# Nanobody designs against an archaeal [5-(aminomethyl)furan-3-yl]methyl phosphate kinase

Target sequence: MFVVKFGGSLIDCARDVVSDLADYADRSKQCILLVPGGGIFADMVRNVDARMHLSSDASHWMALLAMEQYGLLLCDGTGASSVRGKPDGNGVFVLLPYHLFCMEDRMEQHSWDVTGDTIAAWIANKYKYNFIKATDVQGIYIKEDVVEEICASKLSGLDTCVDRALPGFLLTNGLTCRVVCGLRAEPIITAIEQDRGGTLIKNC

Starting nanobody, numbered sequentially rather than by an antibody scheme: QVQLVESGGALVQPGGSLRLSCAASGFSYRPGLMRWYRQAPGKEREWVAGMYTSPGQTSYEDSVKGRFTISRDDARNTVYLQMNSLKPEDTAVYYCNVVGDDEYWGQGTQVTVSS

Modelled complex:
């Protein structure tokens, strides 16, 4: 069972990649739960916040709705199905998180630092699923190089392709995250089948 | 085909400023990481600055932090390096680097800082 945070920056290739994942999940009898990023939809919320100075609570709920907009795009013509909770059966499922968080939000902080990465990690922890982040780079670059592994404690305070709240959440909850390229389905499939590729964020 | 074309390199006095540009073309998606490197005469190429597309975070080599700023203009598919308070040790060929489905390099632009 896998949670894949599907980055909003992947929008230009997203439906092709999700279609390939759906074909893979059918052939392999896998259950893949995509947690959508916010992408350009969350960028609009940020623009409104900058102009109108939204409360942290309003920004949080509007960001969850932005994730649902991107999630519906991921379902459109791809063979993925939307869900509002834990999926049942095999295939690619896209979580629409708004209602889940209305009923069960246990997050201590509603801020822009708590974003799609942390929401996806919370879902993976809740469901006891393995956690993958699909993004627009091959893994985490420290200066010049992709690192194969990194302790979450070393990642805290660094400016990378993961949200700043993620390392702390992983440490607190004893979780790991594998960061892979999501510009094609293959790195995601390799992470699922072989537990390899990209960068492994360890809970150390 | 992907192409990266740097411009803006010049001769400048110490303490001066320059803005380098890197025009990117041939991408069918938004690349995830934009970087600047430099290579001084007789030295190995070194990383200078990087910018992730998502979540938009930037990082800098210690010797340029506070003086150099990386930025992008999505409408023009262009990456910039604003260089302020230039020093003679900043003299180098500056290279644009972009990471997407593969890694791509520009041809370089010469920056010379001389008293």
């Amino acid at each position: 069972m896998f949670v894949v945070k599907f980055g909003g920056s992947l929008i230009d290739c997203a439906r092709d990649v999700v279609s390939d994942l759906a074909d893979y999940a059918d052939r392999s009898k896998q259950c893949i739960l995509l947690v959508p990023g916010g992408g350009i939809f969350a960028d609009m919320v940020r623009n409104v916040d900058a102009r109108m100075h939204l409360s942290s609570d309003a920004s949080h709920w509007m960001a969850l709705l932005a994730m649902e907009q991107y999630g519906l795009l991921l379902c459109d013509g791809t063979g993925a199905s939307s869900v509002r909770g834990k999926p049942d059966g095999n295939g690619v499922f896209v979580l629409l998180p708004y209602h889940l968080f209305c009923m069960e939000d246990r997050m201590e902080q509603h801020s822009w630092d708590v974003t799609g990465d942390t929401i996806a990690a919370w879902i993976a922890n809740k469901y006891k699923y393995n956690f993958i982040k699909a993004t627009d780079v091959q893994g985490i670059y420290i200066k010049e190089d992709v690192v194969e592994e990194i302790c979450a404690s070393k990642l805290s305070g660094l400016d990378t392709c993961v949200d700043r709240a993620l390392p702390g959440f992983l440490l607190t909850n004893g979780l790991t995250c594998r960061v892979v390229c999501g510009l094609r389905a293959e790195p995601i499939i390799t992470a699922i089948e072989q537990d390899r590729g990209g960068t492994l964020i360890k809970n150390c | 085909q992907v192409q990266l074309v740097e411009s803006g390199g010049a001769l400048v006095q110490p303490g001066g400023s320059l803005r380098l540009s890197c025009a990117a073309s041939g991408f069918s998606y938004r690349p995830g990481l934009m970087r600047w490197y430099r290579q001084a005469p007789g030295k190995e190429r070194e990383w200078v600055a990087g910018m992730y597309t998502s979540p938009g975070q930037t990082s800098y080599e210690d010797s340029v932090k506070g003086r150099f700023t990386i930025s992008r203009d999505d409408a023009r598919n262009t990456v910039y390096l604003q260089m302020n308070s230039l020093k003679p040790e900043d003299t180098a060929v500056y290279y644009c680097n972009v990471v997407g489905d593969d890694e791509y390099w520009g041809q370089g632009t010469q920056v010379t800082v001389s008293s």

All structures and binding outcomes here were predicted by computation, and none came from an assay.

## Design 1: p.Tyr52Glu

The starting nanobody served as the baseline. Its CDR2 residue Tyr52, replaced here by glutamate, lay against target Val137, Thr160 and Cys161 and hydrogen-bonded to the backbone of target Tyr141. The modeled complex suggested that the edit greatly loosened binding versus the baseline. No reliable pose emerged. Losing the ring and placing a charge against a partly nonpolar patch may both have hurt.

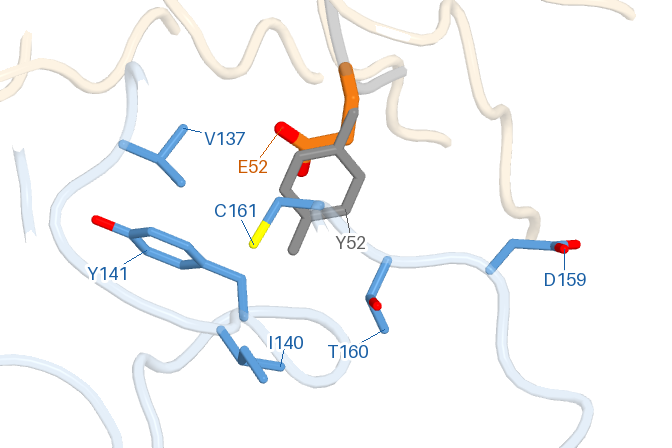
p.Tyr52Glu overlaid on the baseline pose near target Val137, Tyr141, Thr160 and Cys161, with the old side chain gray, the new one orange and target residues blue. In every panel, a dashed line is a polar contact in that particular model; the discussion ignores those that don't recur across predictions.

## Design 2: p.Tyr52Thr

The same tyrosine became a small, branched threonine. Predicted affinity came out far behind the baseline, and the binder could not be placed with confidence. Threonine kept a hydroxyl but was probably too short to span the patch.

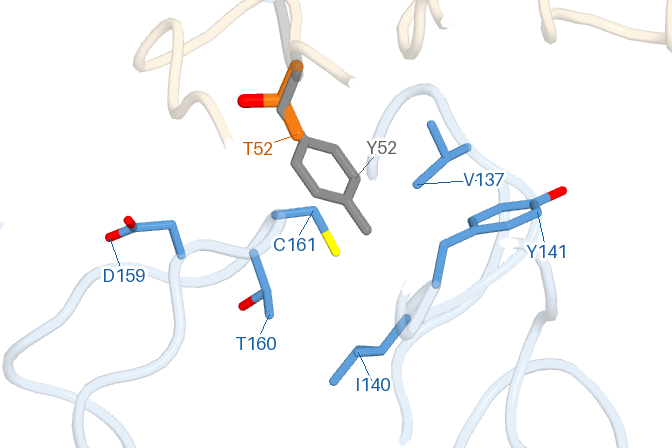
p.Tyr52Thr overlaid on the baseline pose near target Val137, Tyr141, Thr160 and Cys161.

## Design 3: p.Tyr52Gln

Glutamine put a neutral, flexible side chain in place of Tyr52. Computationally, this binder bound unfavorably compared with the baseline, and its pose was uncertain. The loss was smaller than with the similarly shaped glutamate, suggesting that charge had added to that penalty.

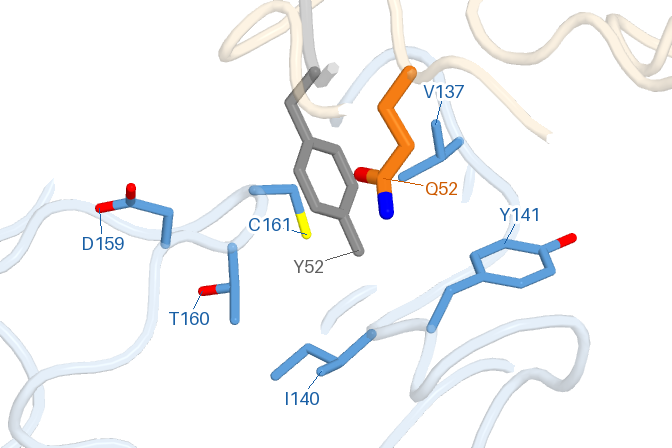
p.Tyr52Gln near target Val137, Tyr141, Thr160 and Cys161.

## Design 4: p.Val99Tyr

Binder Val99 in CDR3, which rested on target Tyr141, was enlarged to tyrosine. By prediction, the variant bound worse than the baseline. No dependable pose was available to explain this, though the ring may have been too bulky for the space.

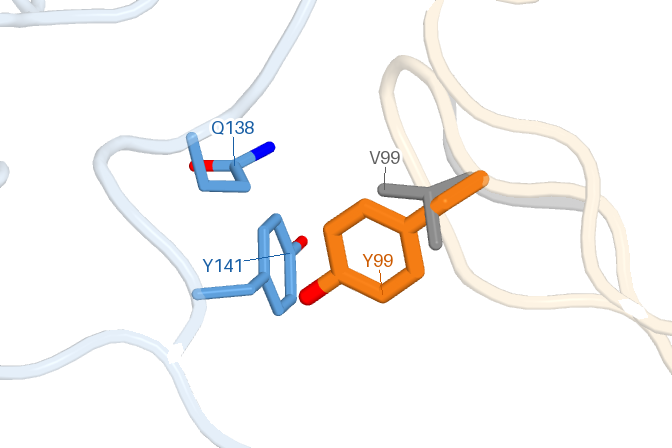
p.Val99Tyr beside target Gln138 and Tyr141.

## Design 5: p.Thr53Ala

Binder Thr53 in CDR2, which only grazed target Asp136, was trimmed to alanine. The model suggested looser binding than the baseline. Ala53 still brushed Asp136, while the binder's framework Trp47 lost its contact with target Glu144. The local contacts did not explain the result; threonine may have helped shape the loop.

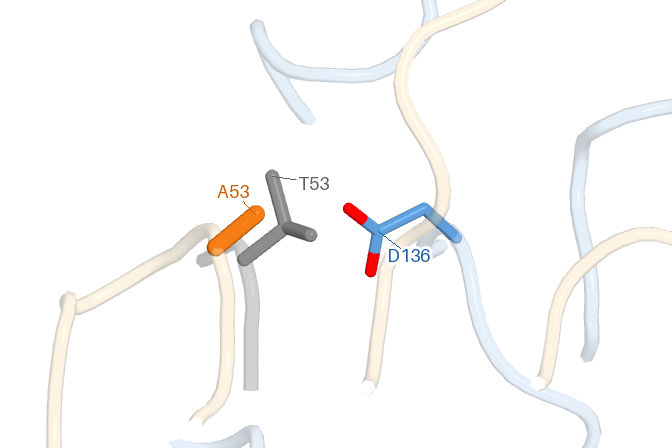
p.Thr53Ala beside target Asp136.

## Design 6: p.Leu33Pro

Proline replaced binder Leu33, a CDR1 residue that sat against target Tyr141. Computed affinity fell behind the baseline, with no trustworthy pose. Proline has less reach and constrains the backbone, and either could have disturbed the fit.

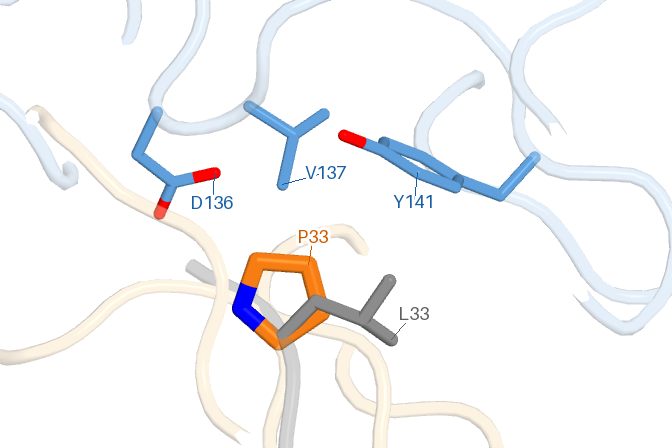
p.Leu33Pro overlaid on the baseline pose near target Asp136, Val137 and Tyr141.

## Design 7: p.Tyr52Leu

Leucine offered a nonpolar substitute for binder Tyr52 on the Val137, Thr160 and Cys161 patch of the target. Computationally, it bound far less favorably than the baseline, and no pose was convincing. Hydrophobicity alone apparently could not replace a flat ring with a polar tip.

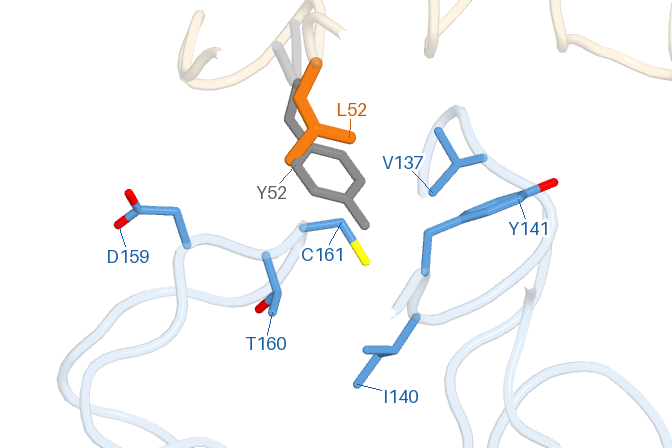
p.Tyr52Leu near target Val137, Tyr141, Thr160 and Cys161.

## Design 8: p.Val99Gly

This edit removed the Val99 side chain that the binder set against target Tyr141. The variant was predicted to bind much worse than the baseline, and its placement was unresolved. Glycine probably left a gap and made CDR3 more flexible. With tyrosine also unfavorable, the site seemed to suit a compact nonpolar group.

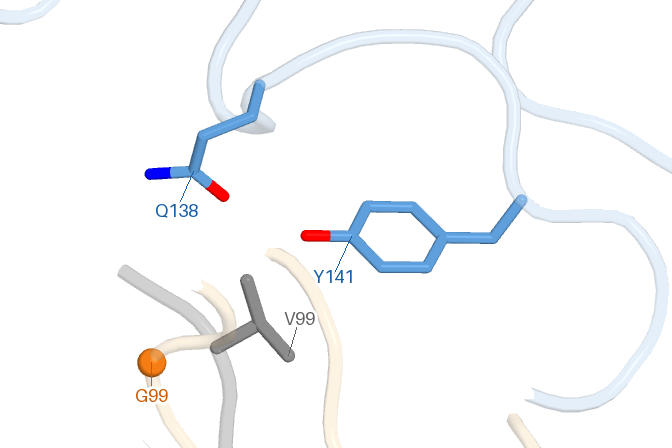
p.Val99Gly overlaid on the baseline pose near target Gln138 and Tyr141.

## Design 9: p.Leu33Ile

Binder Leu33, another neighbor of target Tyr141, became its isomer isoleucine. Modeling suggested that this loosened binding relative to the baseline, and it gave no reliable pose. Since only the branching changed, leucine's particular shape likely mattered, consistent with the proline result.

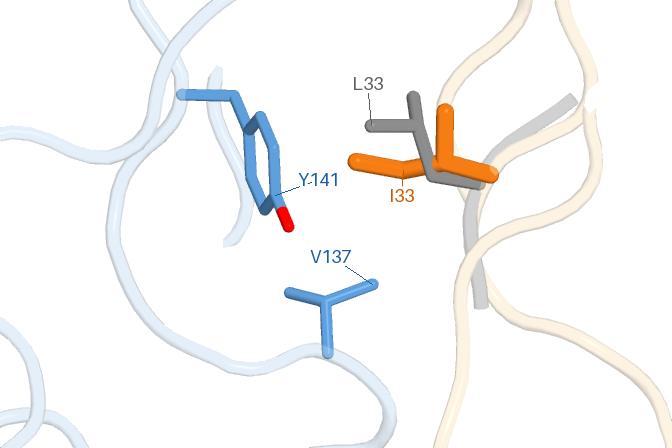
p.Leu33Ile beside target Val137 and Tyr141.

## Design 10: p.Tyr52His

Histidine replaced binder Tyr52 with a smaller aromatic ring. Predicted affinity came out about even with the baseline, so tyrosine stayed. His52 still lay on target Thr160 and Cys161 but lacked the Val137 contact and the bond to the Tyr141 backbone. Elsewhere, the backbone of binder Asp101 gained a hydrogen bond to target Gln138, which may have compensated. As the only tolerated replacement, histidine pointed to a flat ring as the main need here.

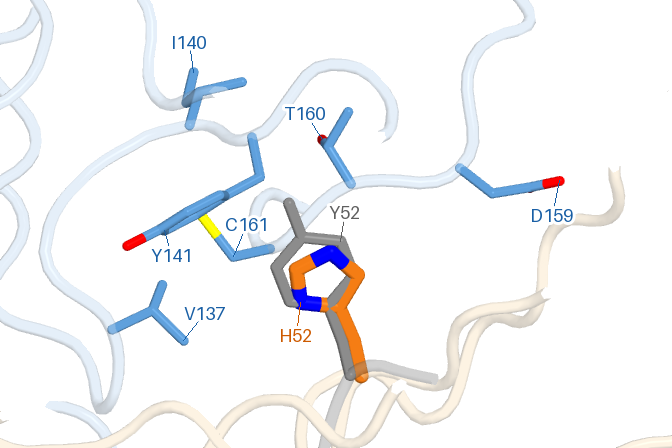
p.Tyr52His near target Val137, Tyr141, Thr160 and Cys161.

## Design 11: p.Gln57Asp

Binder Gln57 in CDR2 was changed to aspartate. It had touched target Asp159 and Arg164, hydrogen-bonding to that arginine and to the Thr160 backbone. Computationally, the variant bound far less favorably than the baseline, with no credible pose. Repulsion from Asp159 may have outweighed any attraction to Arg164.

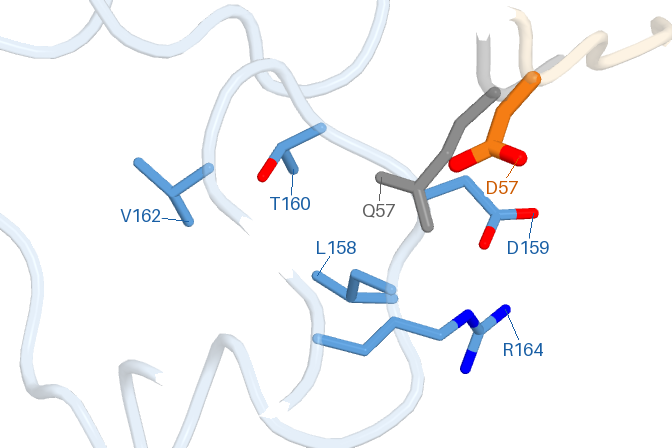
p.Gln57Asp near target Asp159, Thr160 and Arg164.

## Design 12: p.Pro55Thr

Threonine replaced binder Pro55, which contacted target Cys161 from CDR2. The variant was predicted to bind better and became the baseline.

Thr55 kept the Cys161 contact, reached target Val162 and hydrogen-bonded to the Thr160 backbone. Binder Ser54 also bonded to the Cys161 backbone. In exchange, binder Tyr52 lost touch with Val137, and binder Gln57 lost its bond to Arg164. Unlike proline, threonine has hydrogen-bond donors, which probably suited the accessible backbone of this target loop.

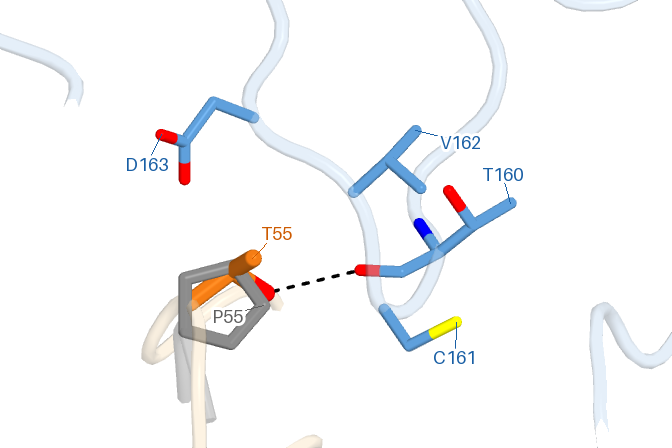
p.Pro55Thr beside target Thr160, Cys161 and Val162.

## Design 13: p.Asp101Trp

On the Thr55 baseline, tryptophan replaced CDR3 Asp101, which only skimmed target Gln138, Leu183 and Arg184. The modeled complex suggested tighter binding, and the edit was carried forward.

Trp101 settled against target Cys181, Leu183, Arg184 and Pro187, while its backbone hydrogen-bonded to Gln138. The broad indole likely covered a largely nonpolar surface that a short, charged aspartate had left unused.

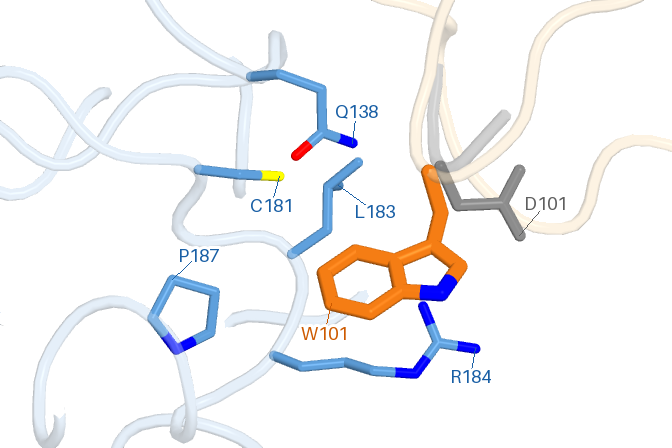
p.Asp101Trp among target Gln138, Cys181, Leu183, Arg184 and Pro187.

## Design 14: p.Gly100Ser

Binder Gly100 in CDR3, whose backbone hydrogen-bonded to target Gln138, became serine. Computed affinity was about level with the baseline carrying Thr55 and Trp101, so glycine was retained. Ser100 preserved the bond, and binder Tyr29 gained contacts with target Asp12 and Cys13 without evident benefit. A bond made through the backbone presumably did not depend on which small residue supplied it.

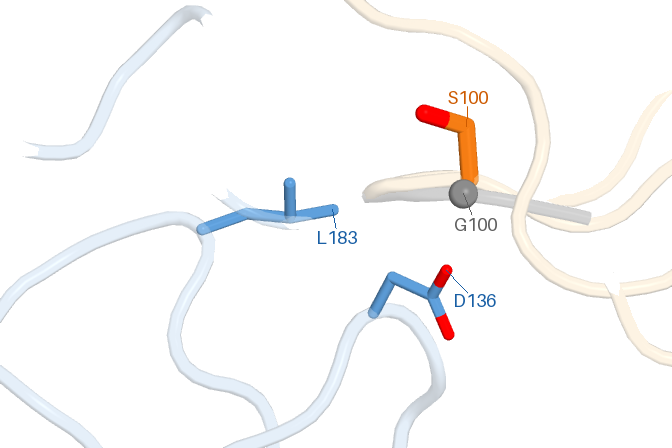
p.Gly100Ser near target Asp136 and Leu183.

## Design 15: p.Gln57Gly

Glycine replaced binder Gln57, which in this baseline touched target Asp159 and Arg164 and hydrogen-bonded to the backbones of Thr160 and Val162. Computationally, the variant bound favorably compared with the baseline, and the edit was kept.

Gly57 made only glancing contact with Asp159. Binder Tyr52 regained target Val137 and added packing on Tyr141, though it left Asp159, and binder Ser54 lost its bond to the Cys161 backbone. Removing the side chain may have let CDR2 seat its tyrosine better. The earlier aspartate penalty therefore more plausibly reflected added charge than lost glutamine bonds, although the baselines differed.

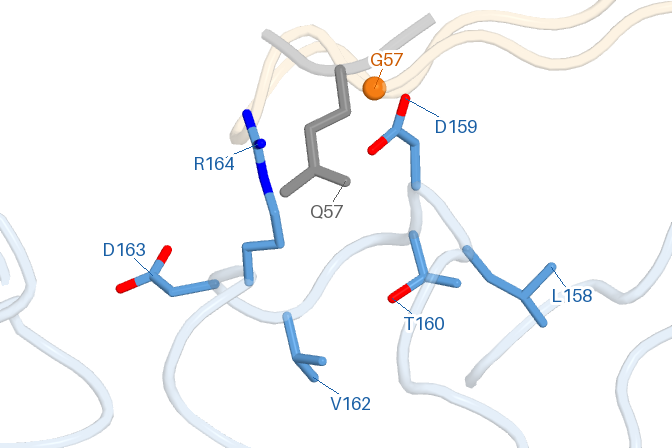
p.Gln57Gly near target Asp159, Thr160, Val162 and Arg164.

## The resulting binder

The best design combined p.Pro55Thr, p.Asp101Trp and p.Gln57Gly. It was predicted to bind far better than the starting nanobody, with a confidently modeled interface.

Final sequence: QVQLVESGGALVQPGGSLRLSCAASGFSYRPGLMRWYRQAPGKEREWVAGMYTSTGGTSYEDSVKGRFTISRDDARNTVYLQMNSLKPEDTAVYYCNVVGWDEYWGQGTQVTVSS

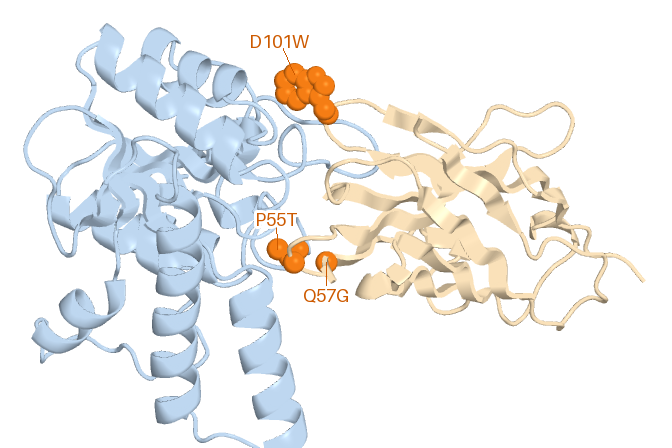
The final complex, with the target pale blue, the binder pale orange and side chains that differ from the start as orange spheres.

## What the predictions favored

In CDR2, the predictions favored an aromatic ring at binder position 52, with tyrosine lying across target Val137, Tyr141, Thr160 and Cys161 and histidine comparable. They preferred threonine at 55, bonding to the Thr160 backbone, and glycine at 57 once Thr55 and Trp101 were present. In CDR3, they favored a large aromatic at 101 over the target's Cys181, Leu183, Arg184 and Pro187. Glycine or serine at 100 supplied a backbone bond to Gln138.

Binder Leu33 and Val99 were best left as they were, although only Leu33 still packed on target Tyr141 in the final model. Other binder contacts went untested: Tyr29 on target Leu183, Arg35 and Tyr37 bonding to Glu144, and Trp47 on Lys143 and Glu144.

The predictions argued against nonaromatic residues at 52, aspartate at 57, alanine at 53, proline or isoleucine at 33, and glycine or tyrosine at 99.